# A helical minibinder against the loops of an FHA domain

A threonine sits in a loop at the middle of this site, with arginines to one side and aspartates to the other. The target is an FHA domain-containing protein from Atopobiaceae, possibly just one domain of it, and the binder is a 72-residue minibinder.

Target sequence: MLIDRQSGRTYTASAPRTVIGRERTPGGVVLHDPNVSRSHAELSHDGQGWRIRDLNSTNGTLVNDVDVDECPLRDGDLITLGLTNLEFREN

Starting design: SNLTARQREQLRTHHLLARQAIERKARHFARQPGGREKFEDWLRGFAVRLFDDLEDQYGEEAAIAVMRRLFQ

Structure prediction before any mutation:
């Protein structure tokens, strides 16, 4: 689950893969932020845990204020895409 | 131009975030062997991606204007 820190809005990530971006995709998370790339980042679950991968976005993907290409996610991690800040929660 | 006040503010934000992204990547690659070449490769791709995003949202004229200010 992703929680927008500014609005409190929530989004559900669907296994095995969920694309996050400005453009609508089947099963994806759509962010209405002009500074987010159309296909910005991807969440994936391999049965062991969740990971985030940057999809060659324009402004980059930050996890806990660090630029990442790909990294595992832990409950409470802060993800930044453009001006959007999402808290990752495992439930 | 036919841009709204909101669109002009959005373009200023795009310019600011682009400068920040370039600075972060320059620092990131500066810490690596062969970092200059990696940064230059990234920057070339970045310019294409940024132009495509801006053109899609604001049109070619606005995209060119931002690119000129950023890479001038």
């Amino acid at each position: 689950m992703l929680i927008d820190r500014q609005s409190g809005r929530t989004y559900t990530a669907s296994a095995p893969r969920t694309v996050i971006g400005r453009e609508r995709t089947p099963g994806g998370v759509v962010l209405h932020d002009p500074n987010v790339s159309r296909s910005h980042a991807e969440l994936s679950h391999d049965g062991q845990g969740w990971r985030i991968r940057d999809l060659n976005s324009t402004n980059g993907t930050l996890v806990n204020d660090v630029d990442v290409d790909e990294c595992p996610l832990r409950d409470g991690d802060l993800i930044t895409l453009g001006l959007t800040n999402l808290e990752f929660r495992e439930n | 131009s036919n841009l709204t006040a909101r669109q002009r503010e959005q373009l200023r934000t795009h310019h600011l975030l682009a400068r920040q992204a370039i600075e972060r990547k320059a620092r990131h690659f500066a810490r690596q062997p062969g970092g200059r070449e990696k940064f230059e490769d990234w920057l070339r791709g970045f310019a294409v991606r940024l132009f495509d995003d801006l053109e899609d949202q604001y049109g070619e004229e606005a995209a060119i204007a931002v690119m000129r200010r950023l890479f001038q």

All structures and effects described here come from prediction and scoring, and none has been confirmed by experiment.

At the start, the binder's first helix runs past target Pro34, Asn35, Gly82 and Leu83 and on toward Asn59 and Asp67. Its second helix faces that central threonine, Thr58, along with target Asn56, Arg22 and Arg38. Each variant makes a single change to the working design, meaning the best so far, and is compared with it.

## The second helix, from Thr58 to the arginines

Binder Phe46 to Ser has a strongly negative predicted effect. The phenylalanine rests against target Thr58, whereas the serine variant cannot be placed on the target with confidence. A small polar side chain probably leaves too little nonpolar surface to cover the threonine.

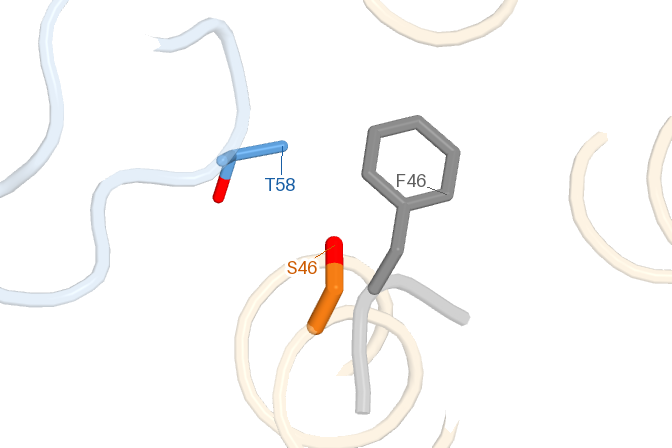
Binder Phe46 to Ser beside target Thr58, with the old side chain in gray, the new one in orange and target residues in blue. Each close-up shows one of several predicted models, with close polar atoms joined by dashes; a bond that most other predictions lack is treated as absent in the text.

Changing binder Leu50 to Pro is expected to reduce affinity sharply. Leu50 also lies against target Thr58, one helical turn on from Phe46, and with proline no reliable complex emerges. Proline lacks the backbone NH that a helix needs, so distortion of the helix may matter as much as the lost packing.

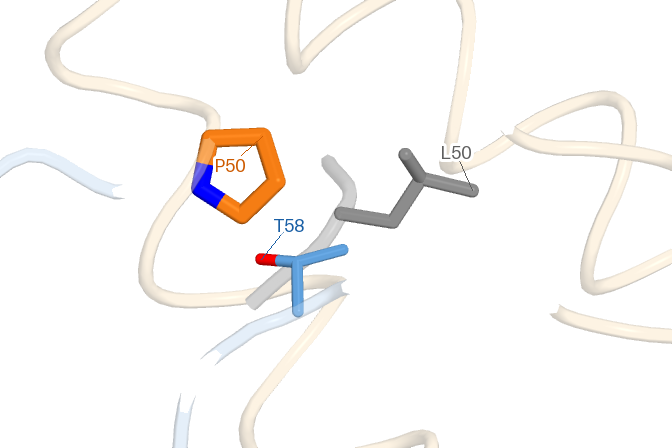
Binder Leu50 to Pro near target Thr58, with the variant laid onto the earlier design's pose.

Binder Asp56 to Arg is inferior by the score. The aspartate forms salt bridges with target Arg22 and Arg38. The arginine still leans on Arg38, but it gives up those bridges and brings like charges together, which likely accounts for the decline.

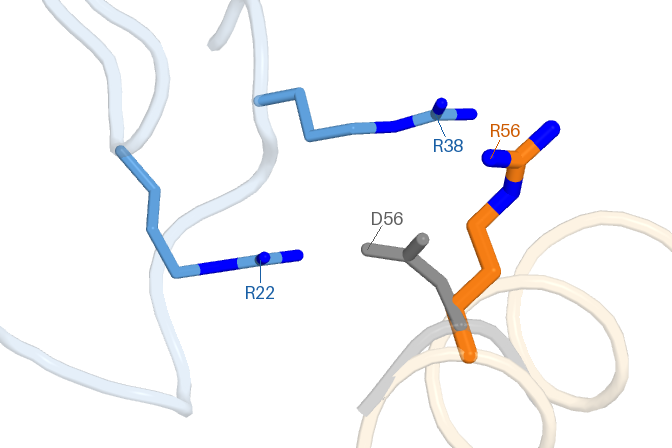
Binder Asp56 to Arg, shown with target Arg22 and Arg38.

For binder Arg49 to Tyr, the predicted effect is heavily negative. Arg49 lies along target Asn56 and hydrogen-bonds to it, including to the loop backbone at Asn56 and Ser57. With tyrosine the binding mode becomes uncertain. A rigid ring with a lone hydroxyl presumably cannot stand in for a flexible side chain tipped with hydrogen-bond donors.

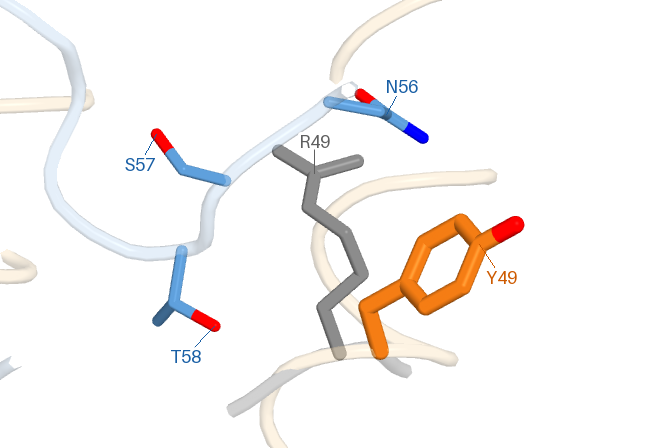
Binder Arg49 to Tyr beside target Asn56, Ser57 and Thr58.

## The first helix near Asn59 and Asp67

Binder Arg24 to Gly is far inferior by the score. The arginine hydrogen-bonds to the backbone of target Asn59 and pairs with target Asp67. Glycine can supply neither side-chain interaction and tends to loosen a helix, and the model settles on no dependable arrangement.

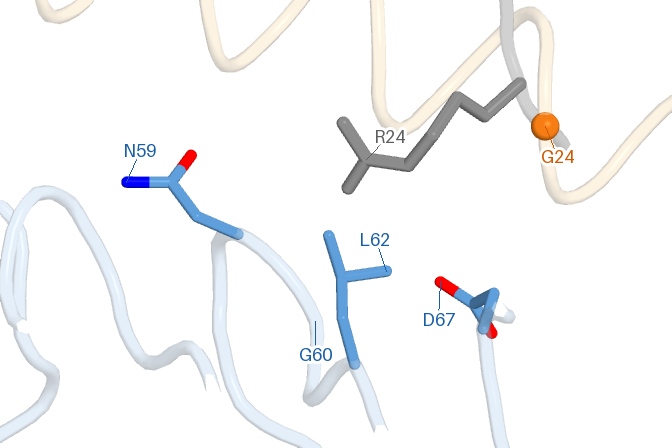
Binder Arg24 to Gly, with target Asn59, Gly60, Leu62 and Asp67.

At the same binder position, Arg24 to Tyr is expected to reduce affinity greatly. The complex, previously tied to target Asn59 and Asp67 here, is again poorly defined. Tyrosine is large, so bulk alone seems insufficient, and arginine's charge and hydrogen-bonding geometry are the likelier requirements.

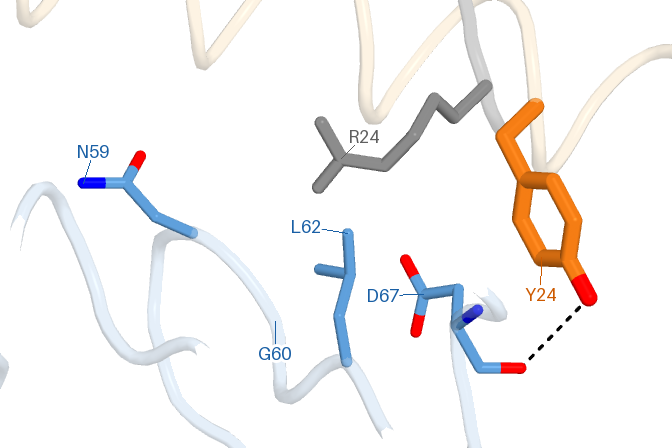
Binder Arg24 to Tyr, with target Asn59, Gly60, Leu62 and Asp67.

## Facing Arg22 and Arg38

Binder Asp56 to Glu has a positive predicted effect. Glutamate keeps the salt bridges to target Arg22 and Arg38 and now also packs against Arg38. Its extra methylene plausibly lets the same charge settle more snugly against the arginines. Glu56 enters the working design.

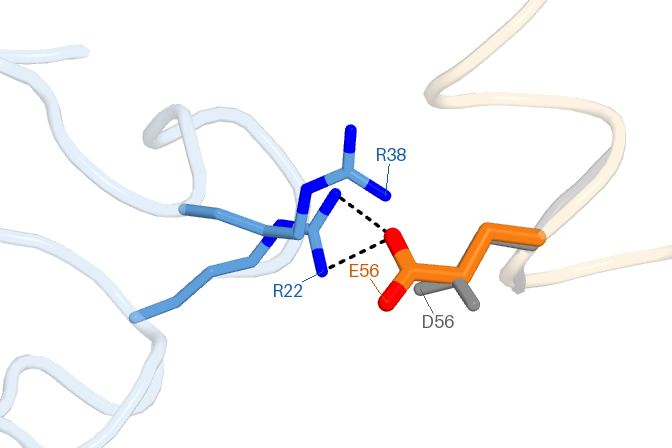
Binder Asp56 to Glu, shown with target Arg22 and Arg38.

Binder Glu56 to Lys comes out far inferior by the score. Where glutamate pairs with target Arg22 and Arg38, lysine offers a positive charge, and the predicted docking is no longer trustworthy. As with arginine at this position, lost attraction and added repulsion are the probable causes.

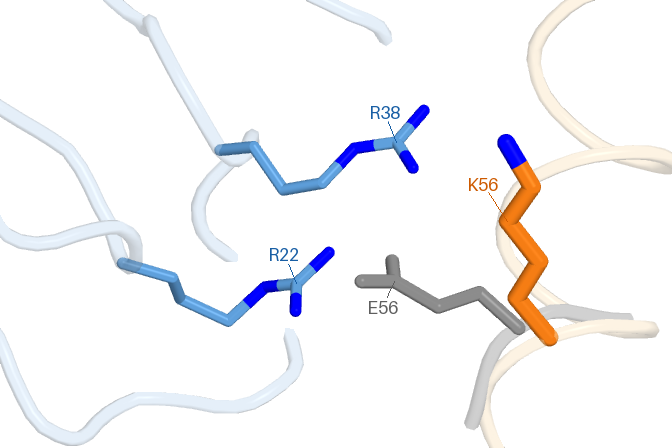
Binder Glu56 to Lys, shown with target Arg22 and Arg38.

## Around Pro34 and Asn35

The predicted effect of binder Leu17 to Gln is strongly negative. This first-helix leucine nestles against target Asn35, Gly82 and Leu83, while the glutamine variant finds no convincing placement. Glutamine is similar in size, but its amide is costly to bury without a partner and probably suits this patch poorly.

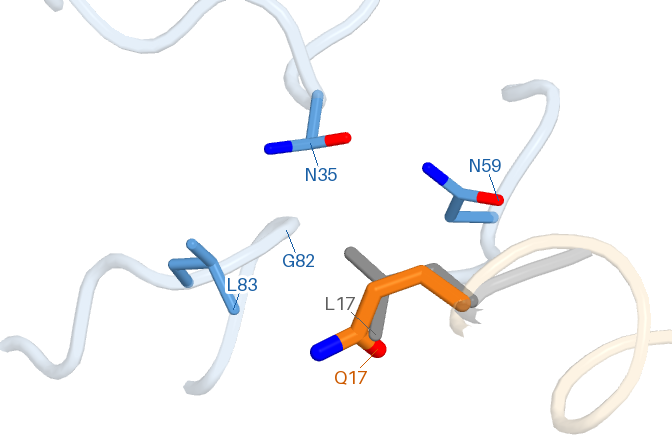
Binder Leu17 to Gln, laid onto the earlier design's pose, with target Asn35, Asn59, Gly82 and Leu83.

Binder Asp53 to Gln is expected to reduce affinity by a wide margin. From the second helix, the aspartate links two target loops through a salt bridge to Arg22 and a hydrogen bond to Thr58. With glutamine, confidence in the complex is lost. The missing charge, the longer reach or both could be responsible.

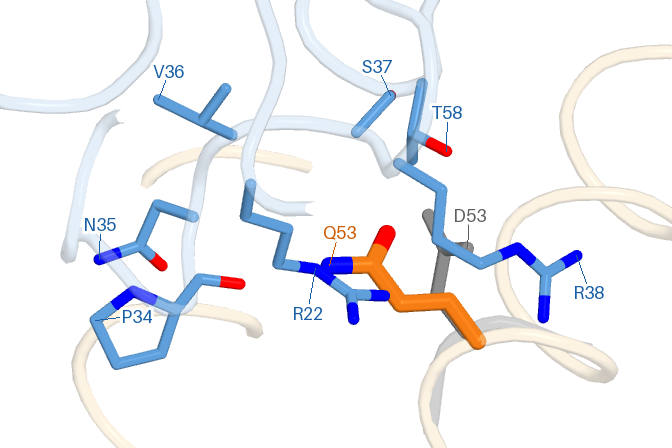
Binder Asp53 to Gln, laid onto the earlier design's pose, with target Arg22, Pro34, Asn35, Val36, Ser37, Arg38 and Thr58.

Changing binder Tyr58 to Trp gives a negative predicted effect. The second-helix tyrosine only grazes target Pro34, and the tryptophan packs against it. Aromatic rings often sit well on proline, so the contacts do not explain this result.

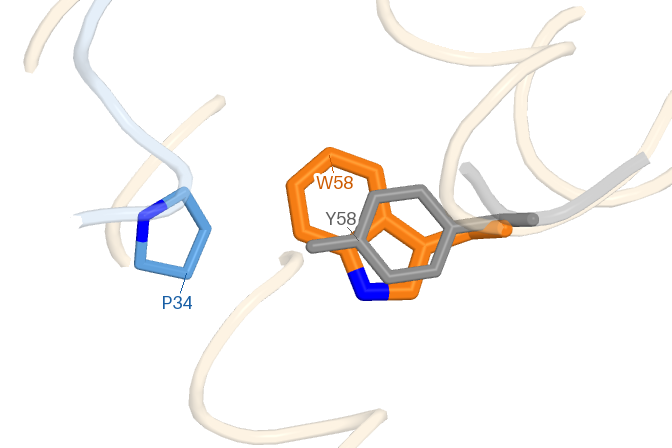
Binder Tyr58 to Trp beside target Pro34.

## The Asn59 side

Binder Arg24 to Asn is inferior by the score. Asparagine still touches target Asp67, but loses the salt bridge to it and the hydrogen bond to the backbone of target Asn59. Binder Lys25 picks up a salt bridge with Asp67, which may be why the decline is milder than with glycine or tyrosine.

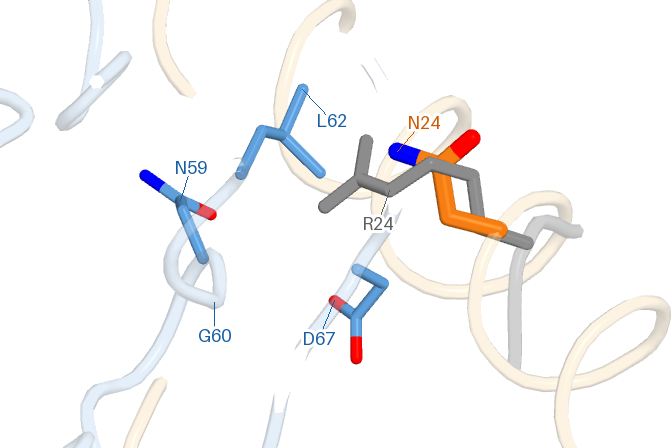
Binder Arg24 to Asn, with target Asn59, Gly60, Leu62 and Asp67.

With binder Ala18 to His, affinity is expected to be much reduced. The first-helix alanine just brushes target Asn59, and histidine leaves the binder without a well-defined position. There may be no room for a ring here, either against the target or within the binder.

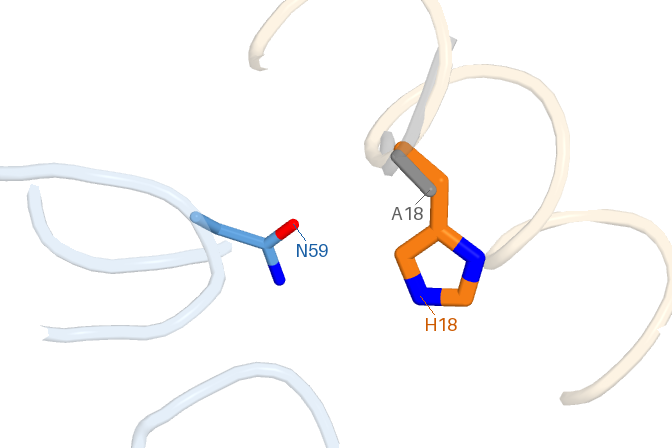
Binder Ala18 to His beside target Asn59.

## Along the second helix

Binder Glu56 to Trp has a large negative predicted effect. The glutamate's salt bridges to target Arg22 and Arg38 give way to an uncertain complex. Tryptophan can stack on arginine and adds no like charge, so the result suggests that this position needs the acid itself.

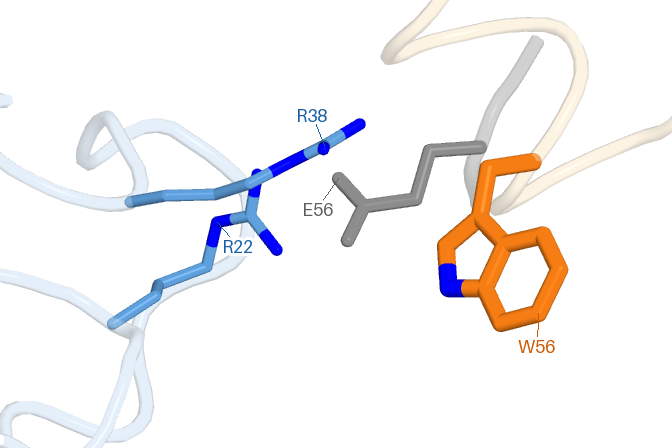
Binder Glu56 to Trp, shown with target Arg22 and Arg38.

Binder Phe46 to Met is superior by the score. Both side chains pack against target Thr58. Elsewhere, binder Lys25 gains a salt bridge with target Asp67, and binder Gln10 leaves target Pro34. Flexible methionine may allow better seating while keeping the nonpolar cover that serine lacks, though the contacts do not settle the cause. Met46 joins Glu56 in the working design.

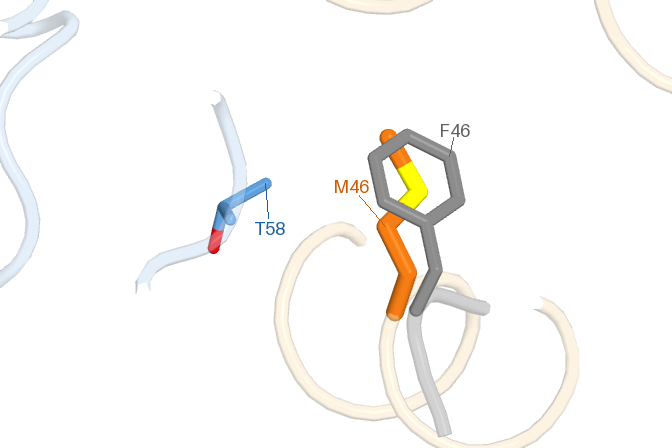
Binder Phe46 to Met beside target Thr58.

Binder Gln57 to Trp is expected to reduce affinity. Tryptophan lies against target Arg22 and Pro34, as glutamine does, but drops the hydrogen bond to the Pro34 backbone. The larger surface apparently does not make up for that polar link.

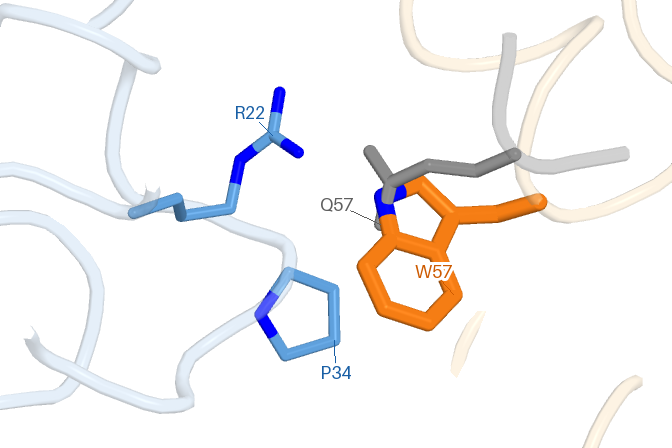
Binder Gln57 to Trp, with target Arg22 and Pro34.

## Along the first helix

For binder Leu17 to Gly, the predicted effect is markedly negative. Packing against target Asn35, Gly82 and Leu83 dwindles to faint contact with Asn35 and Asn59. Binder Gln10 returns to target Pro34, and binder Thr13 gains a hydrogen bond to Asn35 while binder His14 loses its own. Taken with the glutamine result, this points to a need for both bulk and nonpolar character at position 17.

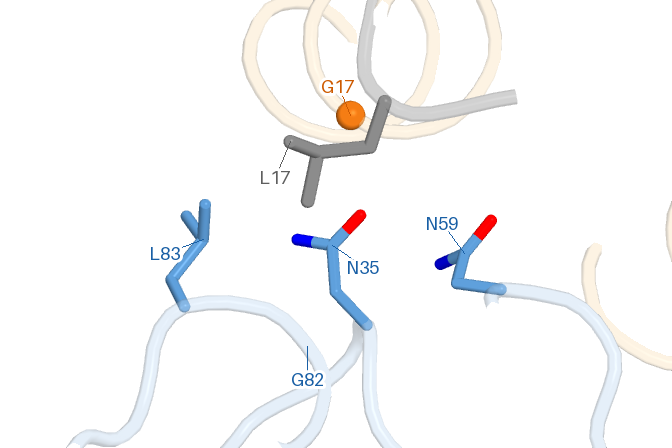
Binder Leu17 to Gly, with target Asn35, Asn59, Gly82 and Leu83.

Binder His14 to Arg is far inferior by the score. Histidine packs against target Pro34 and Asn35 and hydrogen-bonds to Asn35. Arginine still touches Asn35 but bonds to the Pro34 backbone instead. On the second helix, binder Asp53 loses its hydrogen bond to target Thr58, Glu56 its salt bridge to Arg22, and Gln57 its bond to the Pro34 backbone. The longer side chain seems to unseat the neighboring helix.

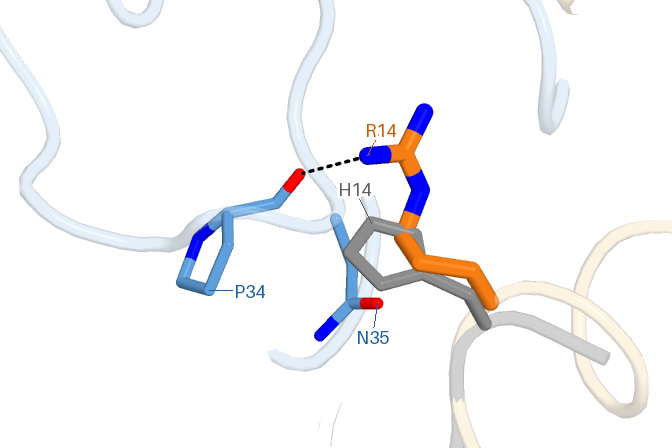
Binder His14 to Arg, with target Pro34 and Asn35.

Binder His28 to Arg is expected to enhance affinity. Histidine scarcely reaches target Asp69, whereas arginine forms salt bridges with both Asp67 and Asp69. Binder Arg24 gives up its own bridge to Asp67, but a long, positively charged side chain at this acidic edge appears to be worth the trade. Arg28 is carried into the working design.

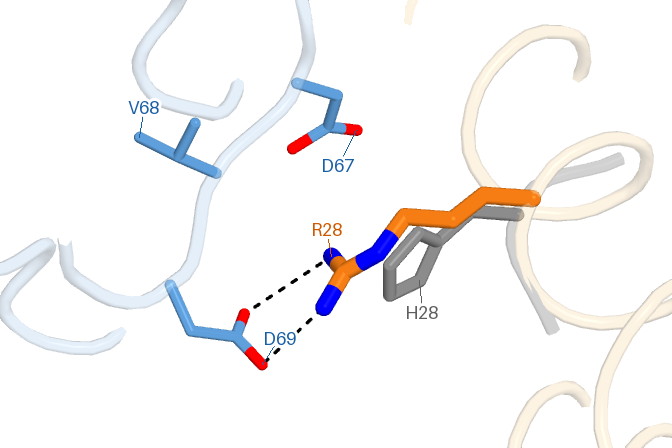
Binder His28 to Arg, with target Asp67, Val68 and Asp69.

## What the target asks of a binder

The best design overall carries His28 to Arg, Phe46 to Met and Asp56 to Glu. It is far superior to the start by the score, and its interface is predicted with confidence.

Final design: SNLTARQREQLRTHHLLARQAIERKARRFARQPGGREKFEDWLRGMAVRLFDDLEEQYGEEAAIAVMRRLFQ

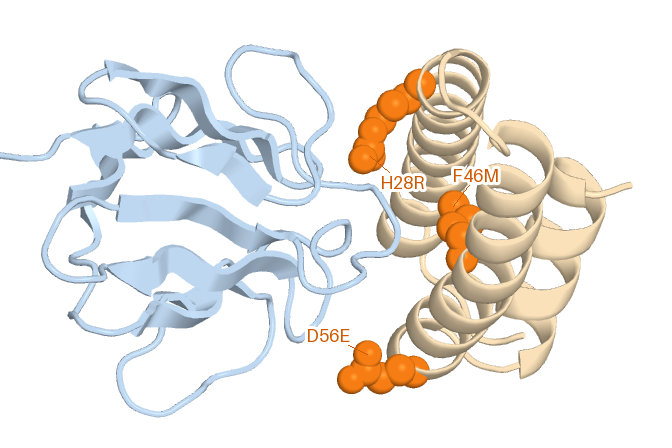
The whole final complex, with the target in pale blue, the binder in pale orange and the side chains that differ from the start as orange spheres.

The predictions favor nonpolar packing in the middle with complementary charge on each side. Target Thr58 is covered by binder Met46 and Leu50, and methionine scores above phenylalanine at 46. Binder Leu17 supplies nonpolar bulk against target Asn35, Gly82 and Leu83.

Toward target Arg22 and Arg38, the predictions favor acids: Asp53, which also hydrogen-bonds to Thr58, and the longer glutamate at 56. Toward target Asp67 and Asp69 they favor long basic side chains, with binder Arg28 reaching both alongside Lys25, whose role is not tested separately.

Hydrogen bonds to the target's loops complete the interface. Binder Arg24 bonds to the backbone of Asn59, Arg49 to that of Asn56 and Gln57 to that of Pro34, while His14 bonds to Asn35. Every replacement tried at these positions is predicted to do worse.

The predictions disfavor positive charge facing the target's arginines, loss of the acid at 53 or 56, small or polar residues at 17 and 46, and proline in the helix at 50. Extra bulk at 14, 18, 57 or 58 also scores lower, so a larger side chain is no assurance of better predicted binding.